Researcher: The target is a crAss001_48 related protein from Fibrobacter, and the site is a largely helical surface on it. The binder is a nanobody.

Target sequence: MEETKVNNELRAPTDIQVVAKVRSNTMVVCELAYERDTTSQMLTKLKKAIEADPKAVSAHHKDLWRKQAKAMQEYVDVLGERIKDLIDNG

Starting nanobody: QVQLVESGGGLVQAGDSLRLSCAASGRTDLLSAMAWFRQAPGKEREFVAAIFLEDGETYYADSVRGRFTISKDNAKNTVNLRMNSLKSEDTAIYYCAAGVILSKDFLYNDNMYDYWGQGTQVTVSS

How do they meet?

Modeller: The structures are computed rather than measured, as is every verdict on whether binding rises, falls or holds. Numbering runs sequentially along each chain, without an antibody scheme. In the nanobody's CDR3, V100 and L102 lie around target A33, F106 covers target D37, S40 and Q41, and M112 and D114 engage target R36. Binder Y115 rests against target K84, I87 and D88. CDR1 reaches target T26 and I87, while framework residues Q1 and V2 meet target D88.

Researcher: Which way does binding move with S103L, in CDR3?

Modeller: Downward, by prediction. Serine only grazes target D37, and the leucine variant has no reliable pose, so the contacts don't explain the loss. The starting sequence remains the working design.

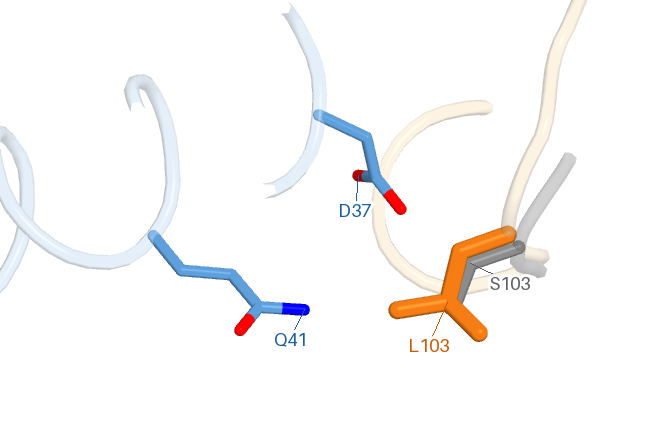
S103L overlaid on the earlier pose, with the old side chain gray, the new one orange and target D37 and Q41 blue. Dashes in these pictures mark polar contacts in a single prediction; the description keeps to bonds found in a majority of the models.

Researcher: After L30M, in CDR1, how well does the nanobody bind?

Modeller: Less well, the predictions say. Leucine nestles against target T26 and I87, whereas the methionine variant cannot be placed with confidence. Both side chains are nonpolar, so leucine's branched shape may matter. L30 stays.

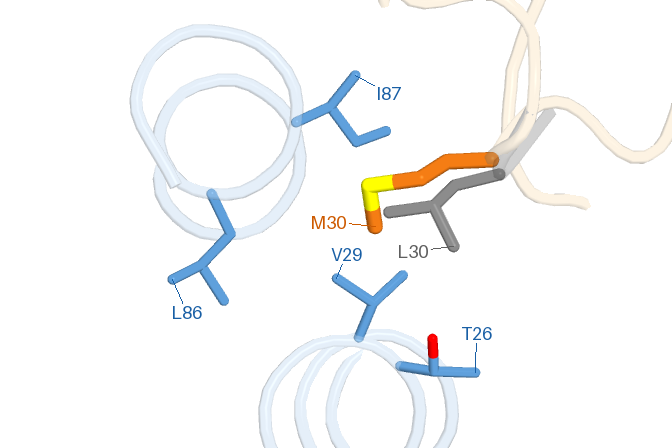
L30M overlaid on the earlier pose, near target T26, V29 and I87.

Researcher: Would you keep or drop R27M, also in CDR1?

Modeller: Either would do; predicted binding hardly shifts. Arginine leans on target I87 and methionine just brushes it, suggesting that neither this contact nor the charge contributes much. The working design retains R27.

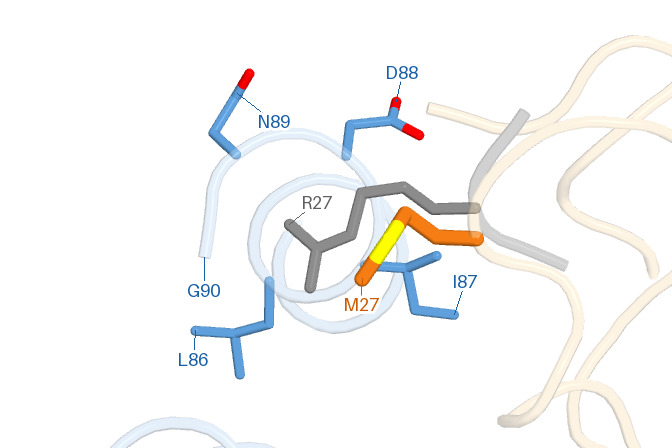
R27M beside target I87 and D88.

Researcher: In which direction does S103D take binding?

Modeller: Predicted binding deteriorates. Where serine skims target D37, aspartate could bring two negative charges together, but without a dependable pose that is conjecture. Serine stays.

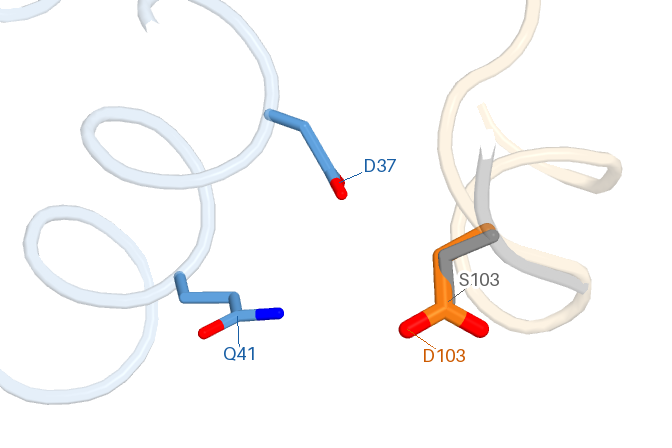
S103D overlaid on the earlier pose, near target D37 and Q41.

Researcher: How does the nanobody fare after L30H?

Modeller: It is expected to bind less well, so leucine remains. No convincing pose emerges. Histidine's flat, polar ring may be a poor substitute for the branched hydrocarbon lying against target T26 and I87.

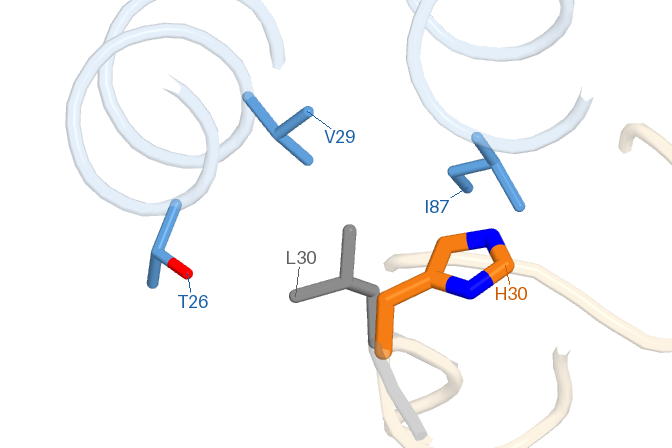
L30H overlaid on the earlier pose, near target T26, V29 and I87.

Researcher: Is R27K one to keep or drop?

Modeller: Either way, modelled binding is about the same. Lysine preserves the positive charge and the contact with target I87, and adds a hydrogen bond to the backbone of target D88. That brings no evident benefit, so R27 remains.

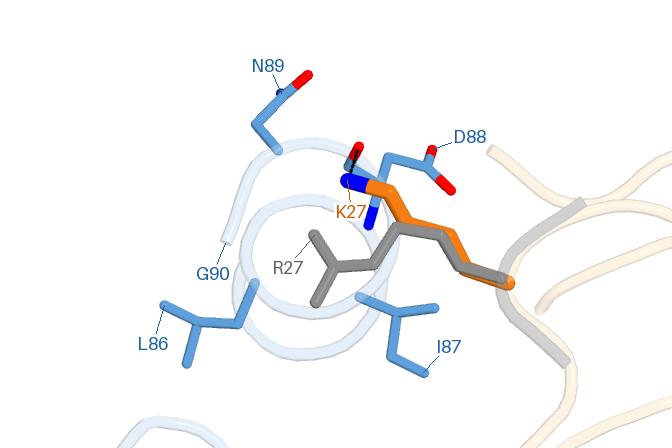
R27K beside target I87 and D88.

Researcher: Does L30D move binding up or down?

Modeller: Down, in the predictions. The variant's pose is uncertain, but a short, charged aspartate presumably cannot reproduce leucine's fit against target T26 and I87. The working design keeps L30.

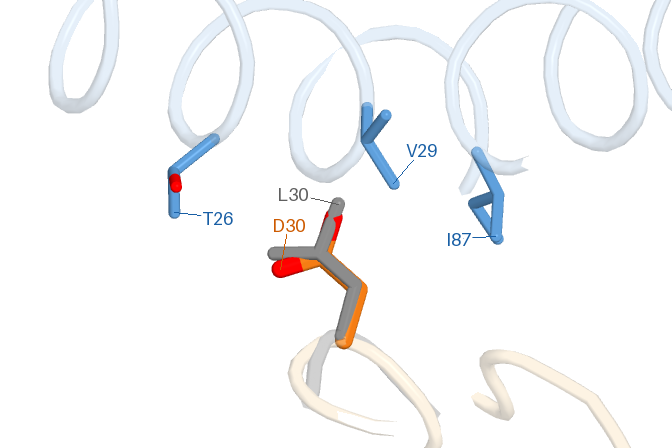
L30D overlaid on the earlier pose, near target T26, V29 and I87.

Researcher: After Y115F, in CDR3, how well does the nanobody bind?

Modeller: Better than before, as modelled. Tyrosine hydrogen-bonds to target D88 and the backbone of target K84. Phenylalanine gives up both bonds but still lies against target K84, I87 and D88. Elsewhere, binder D114 gains contact with target G80, and binder R27 loses its packing against target I87. The ring seems to be the useful part; perhaps the hydroxyl's bonds don't repay the cost of leaving water. F115 joins the working design.

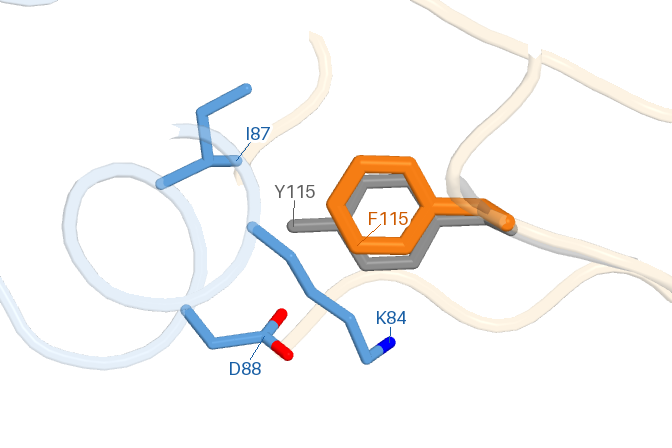
Y115F beside target K84, I87 and D88.

Researcher: Would you keep or drop F106Q, in CDR3?

Modeller: Keep it; predicted binding improves. Glutamine loses the ring's contact with target D37 but stays against target S40 and Q41. New hydrogen bonds link the binder's L102 backbone to target D37, binder S103 to target Q41, and binder N111 to target Q73. A slimmer, polar side chain may let the loop settle onto this polar surface. Q106 is carried forward.

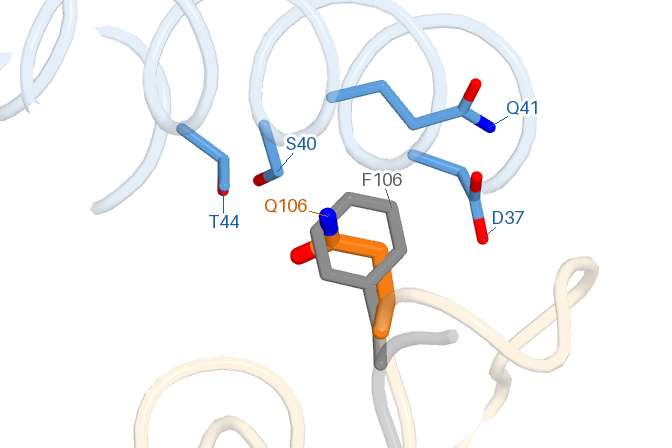
F106Q beside target D37, S40, Q41 and T44.

Researcher: Which way does binding go with Q106Y?

Modeller: Steeply downward, by prediction, so glutamine stays. Tyrosine touches target D37 as well as S40 and Q41, and hydrogen-bonds to the Q41 backbone. However, binder S103 loses its hydrogen bonds to target D37, and binder L30 loses contact with target V29. Since phenylalanine also trails glutamine, an aromatic ring here may make its contacts at its neighbours' expense.

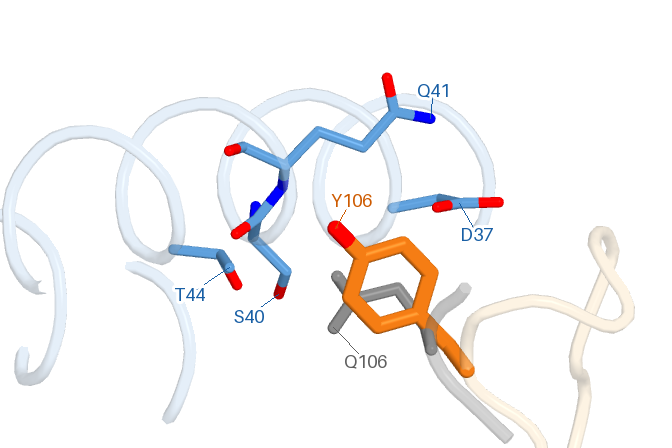
Q106Y beside target D37, S40, Q41 and T44.

Researcher: How well does the nanobody bind after N111R, in CDR3?

Modeller: Better, as computed. Asparagine hydrogen-bonds to target Q73 and D77, whereas arginine lies along Q73 and forms a salt bridge with D77. Binder Q106 also gains hydrogen bonds to target S40 and T44, and binder Y108 to T44. A long, positive side chain plausibly suits this acidic spot, though the neighbouring changes may help too. The working design takes R111.

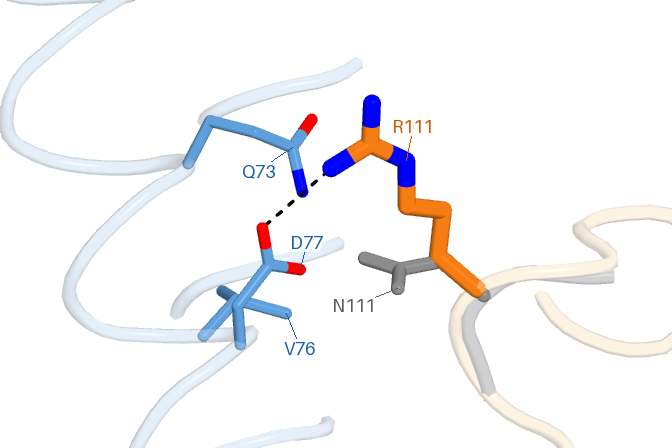
N111R beside target Q73, V76 and D77.

Researcher: Should L30S be kept or dropped?

Modeller: Dropped; predicted binding suffers badly. Leucine now touches target T26, V29 and I87, and serine probably lacks the size and shape to cover that patch, although the variant yields no trustworthy pose. L30 stays.

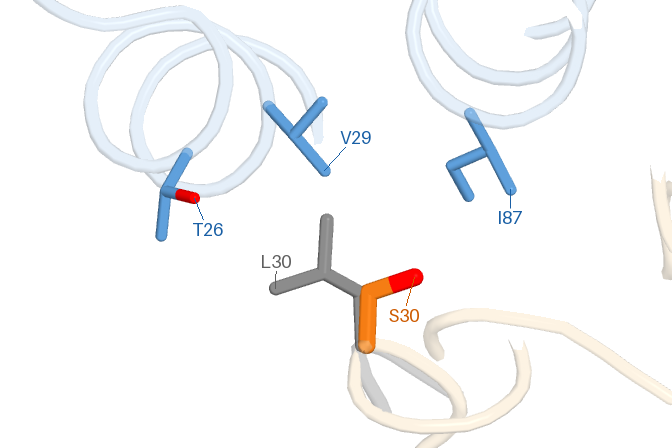
L30S overlaid on the earlier pose, near target T26, V29 and I87.

Researcher: Does Y108F, in CDR3, shift binding in either direction?

Modeller: It makes little difference to predicted binding. Removing the hydroxyl removes the hydrogen bond to target T44, and phenylalanine finds no lasting contact with the target. That bond appears dispensable, but with nothing gained, Y108 remains.

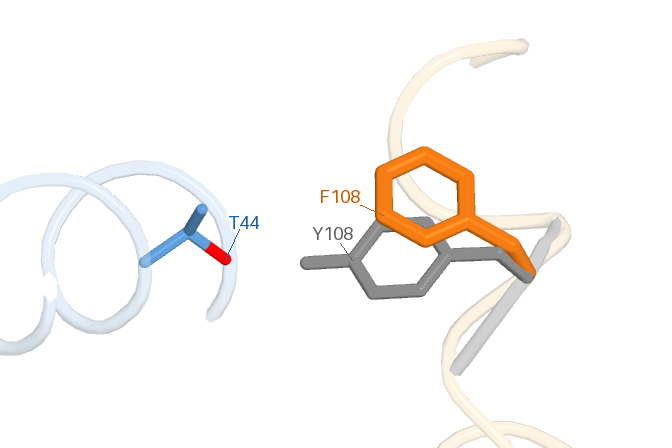
Y108F near target T44.

Researcher: How well does the nanobody bind with V100Y, in CDR3?

Modeller: Less well, as computed. Valine touches target A33, and its backbone hydrogen-bonds to target R36. Tyrosine spreads over target V29, C30 and A33 but lacks that bond. Hydrogen bonds from binder V2, R27 and Y108 to target D88, I87 and T44, respectively, also disappear. Such scattered losses suggest that the larger ring shifts the whole nanobody. Valine stays.

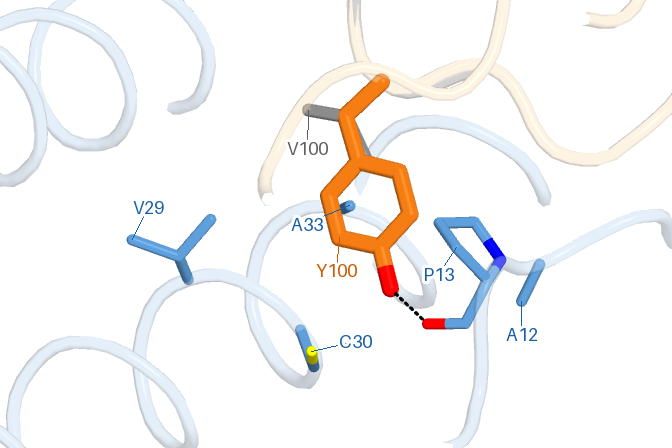
V100Y near target V29, C30 and A33, with the old binder overlaid on the new pose.

Researcher: Would you keep or drop D114L, in CDR3?

Modeller: Keep it; the variant is expected to bind better. Aspartate's salt bridge with target R36 gives way to leucine resting on target G80 and I83, while the backbone hydrogen bond to target K84 persists. Glycine leaves room on a helix surface, and leucine may fill it well beside nonpolar I83. The binder's R111 backbone also gains a hydrogen bond to target R36, although binder R27, V100 and Y108 lose theirs to target I87, R36 and T44. L114 enters the working design.

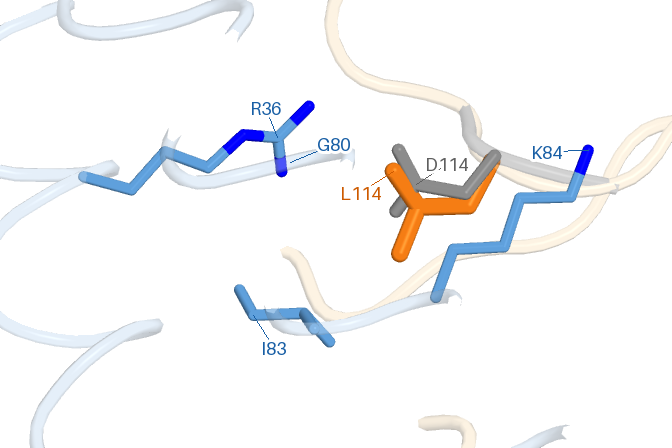
D114L beside target R36, G80, I83 and K84, with the old binder overlaid on the new pose.

Researcher: What direction does binding take with L114H?

Modeller: Modelled binding falls sharply, so leucine stays. Histidine touches target G80, I83 and K84 and hydrogen-bonds to target R36, but leucine's backbone bond to K84 is gone. Aspartate and histidine both engage R36 and both trail leucine, so nonpolar fit seems more valuable here than a polar link to that arginine.

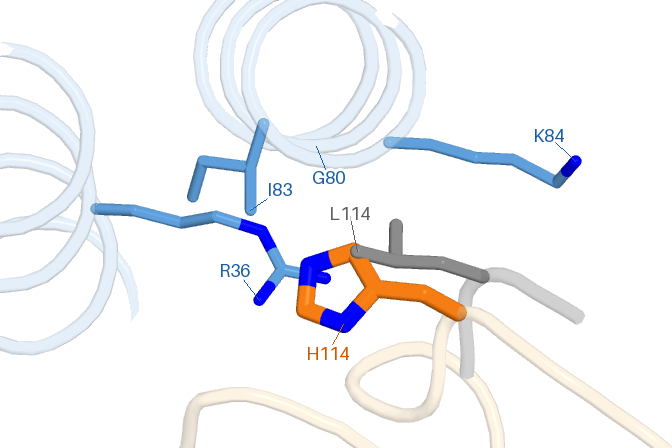
L114H beside target R36, G80, I83 and K84.

Researcher: How well does the present working design bind after S103L?

Modeller: About as well as before, the predictions say. Serine now hydrogen-bonds to target D37 and Q41. Leucine retains only the backbone bond to D37, but lies against target D37, T38 and Q41. Binder V100 gains contact with target V29, and binder D105 touches and hydrogen-bonds to target Q41. Against that, binder V2 loses its bond to target D88, and binder L30 and L102 lose packing against target V29 and D37. These changes may cancel, and S103 stays. The same replacement sets the starting design back, so its effect seems to depend on the surrounding sequence.

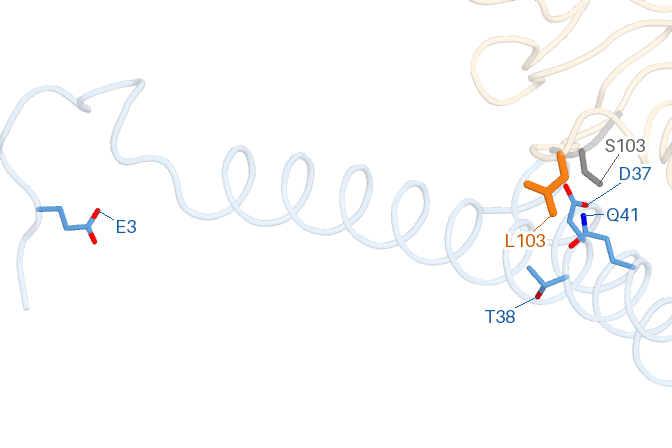
S103L beside target D37, T38 and Q41.

Researcher: Is I101N, in CDR3, one to keep or drop?

Modeller: Drop it; predicted binding suffers. Isoleucine scarcely reaches target D37, while asparagine settles against target A33. Binder V100 and L102 both lose contact with that alanine, and binder V2 loses its bond to target D88. A new backbone bond from binder Q1 to target I87 and contact between binder L114 and target R36 apparently don't compensate. Isoleucine may help position its nonpolar neighbours, and it stays.

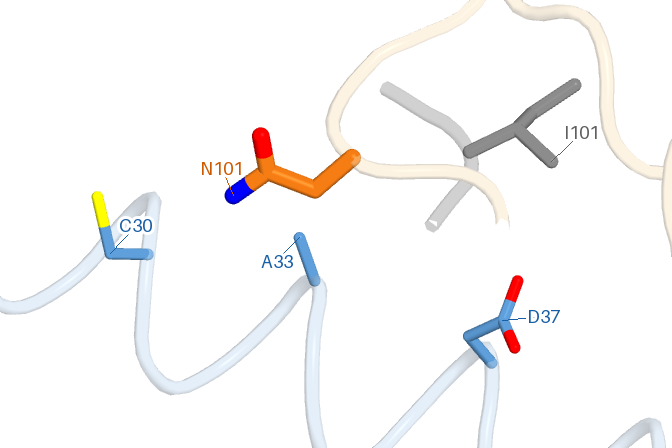
I101N near target C30, A33 and D37.

Researcher: Which way does Y113R, in CDR3, move binding?

Modeller: Far downward, by prediction, so Y113 remains. Tyrosine makes only glancing contact with target R36, and the variant cannot be placed reliably, so the contacts leave this unexplained. The ring might support the loop, or the added charge might be unwelcome.

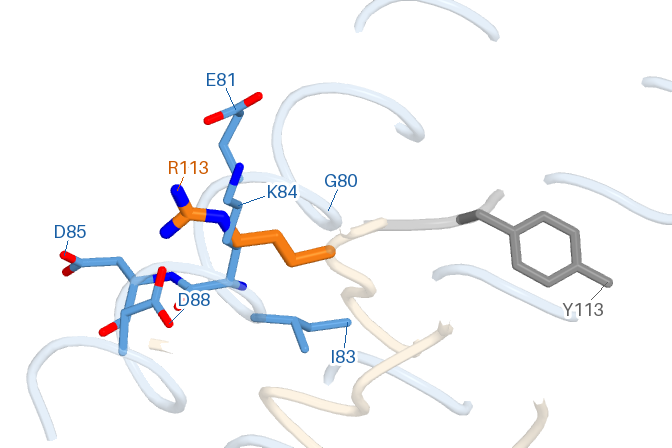
Y113R overlaid on the earlier pose, with target G80, E81, K84 and D85.

Researcher: Which design is best overall?

Modeller: The one combining Y115F, F106Q, N111R and D114L. It is predicted to bind far better than the start, with a confidently modelled interface.

Its sequence: QVQLVESGGGLVQAGDSLRLSCAASGRTDLLSAMAWFRQAPGKEREFVAAIFLEDGETYYADSVRGRFTISKDNAKNTVNLRMNSLKSEDTAIYYCAAGVILSKDQLYNDRMYLFWGQGTQVTVSS

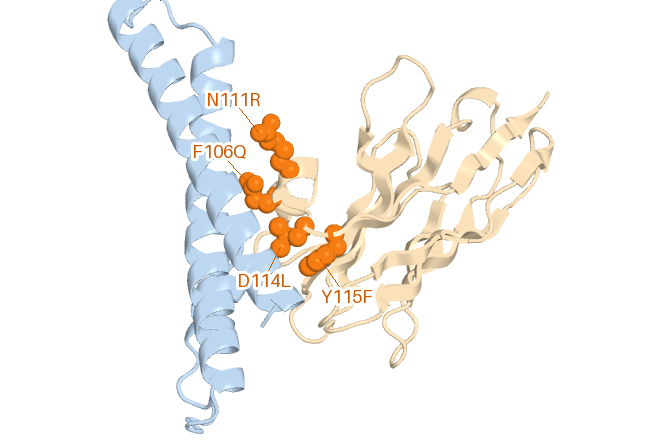
The final complex, with the target pale blue, the binder pale orange and the changed side chains as orange spheres.

Researcher: What does this target want from a binder?

Modeller: The predictions favor nonpolar side chains of the appropriate shape: binder L30 against target T26, V29 and I87, binder V100 and L102 around target A33, binder L114 over target G80 and I83, and binder F115 along target K84, I87 and D88. On the polar stretch, they favor binder Q106 at target S40 and T44, and positively charged binder R111 opposite target D77. Binder S103 bonds to target D37 and Q41, though leucine is tolerated there in the final setting, and the backbones of binder R111 and M112 hold target R36.

Within the binder, they disfavor aromatic rings at 100 and 106, polar side chains at 114, and every replacement tried for L30. Positions 27 and 108 tolerate the changes tried, whereas I101 and Y113 appear best left alone despite how little they touch the target.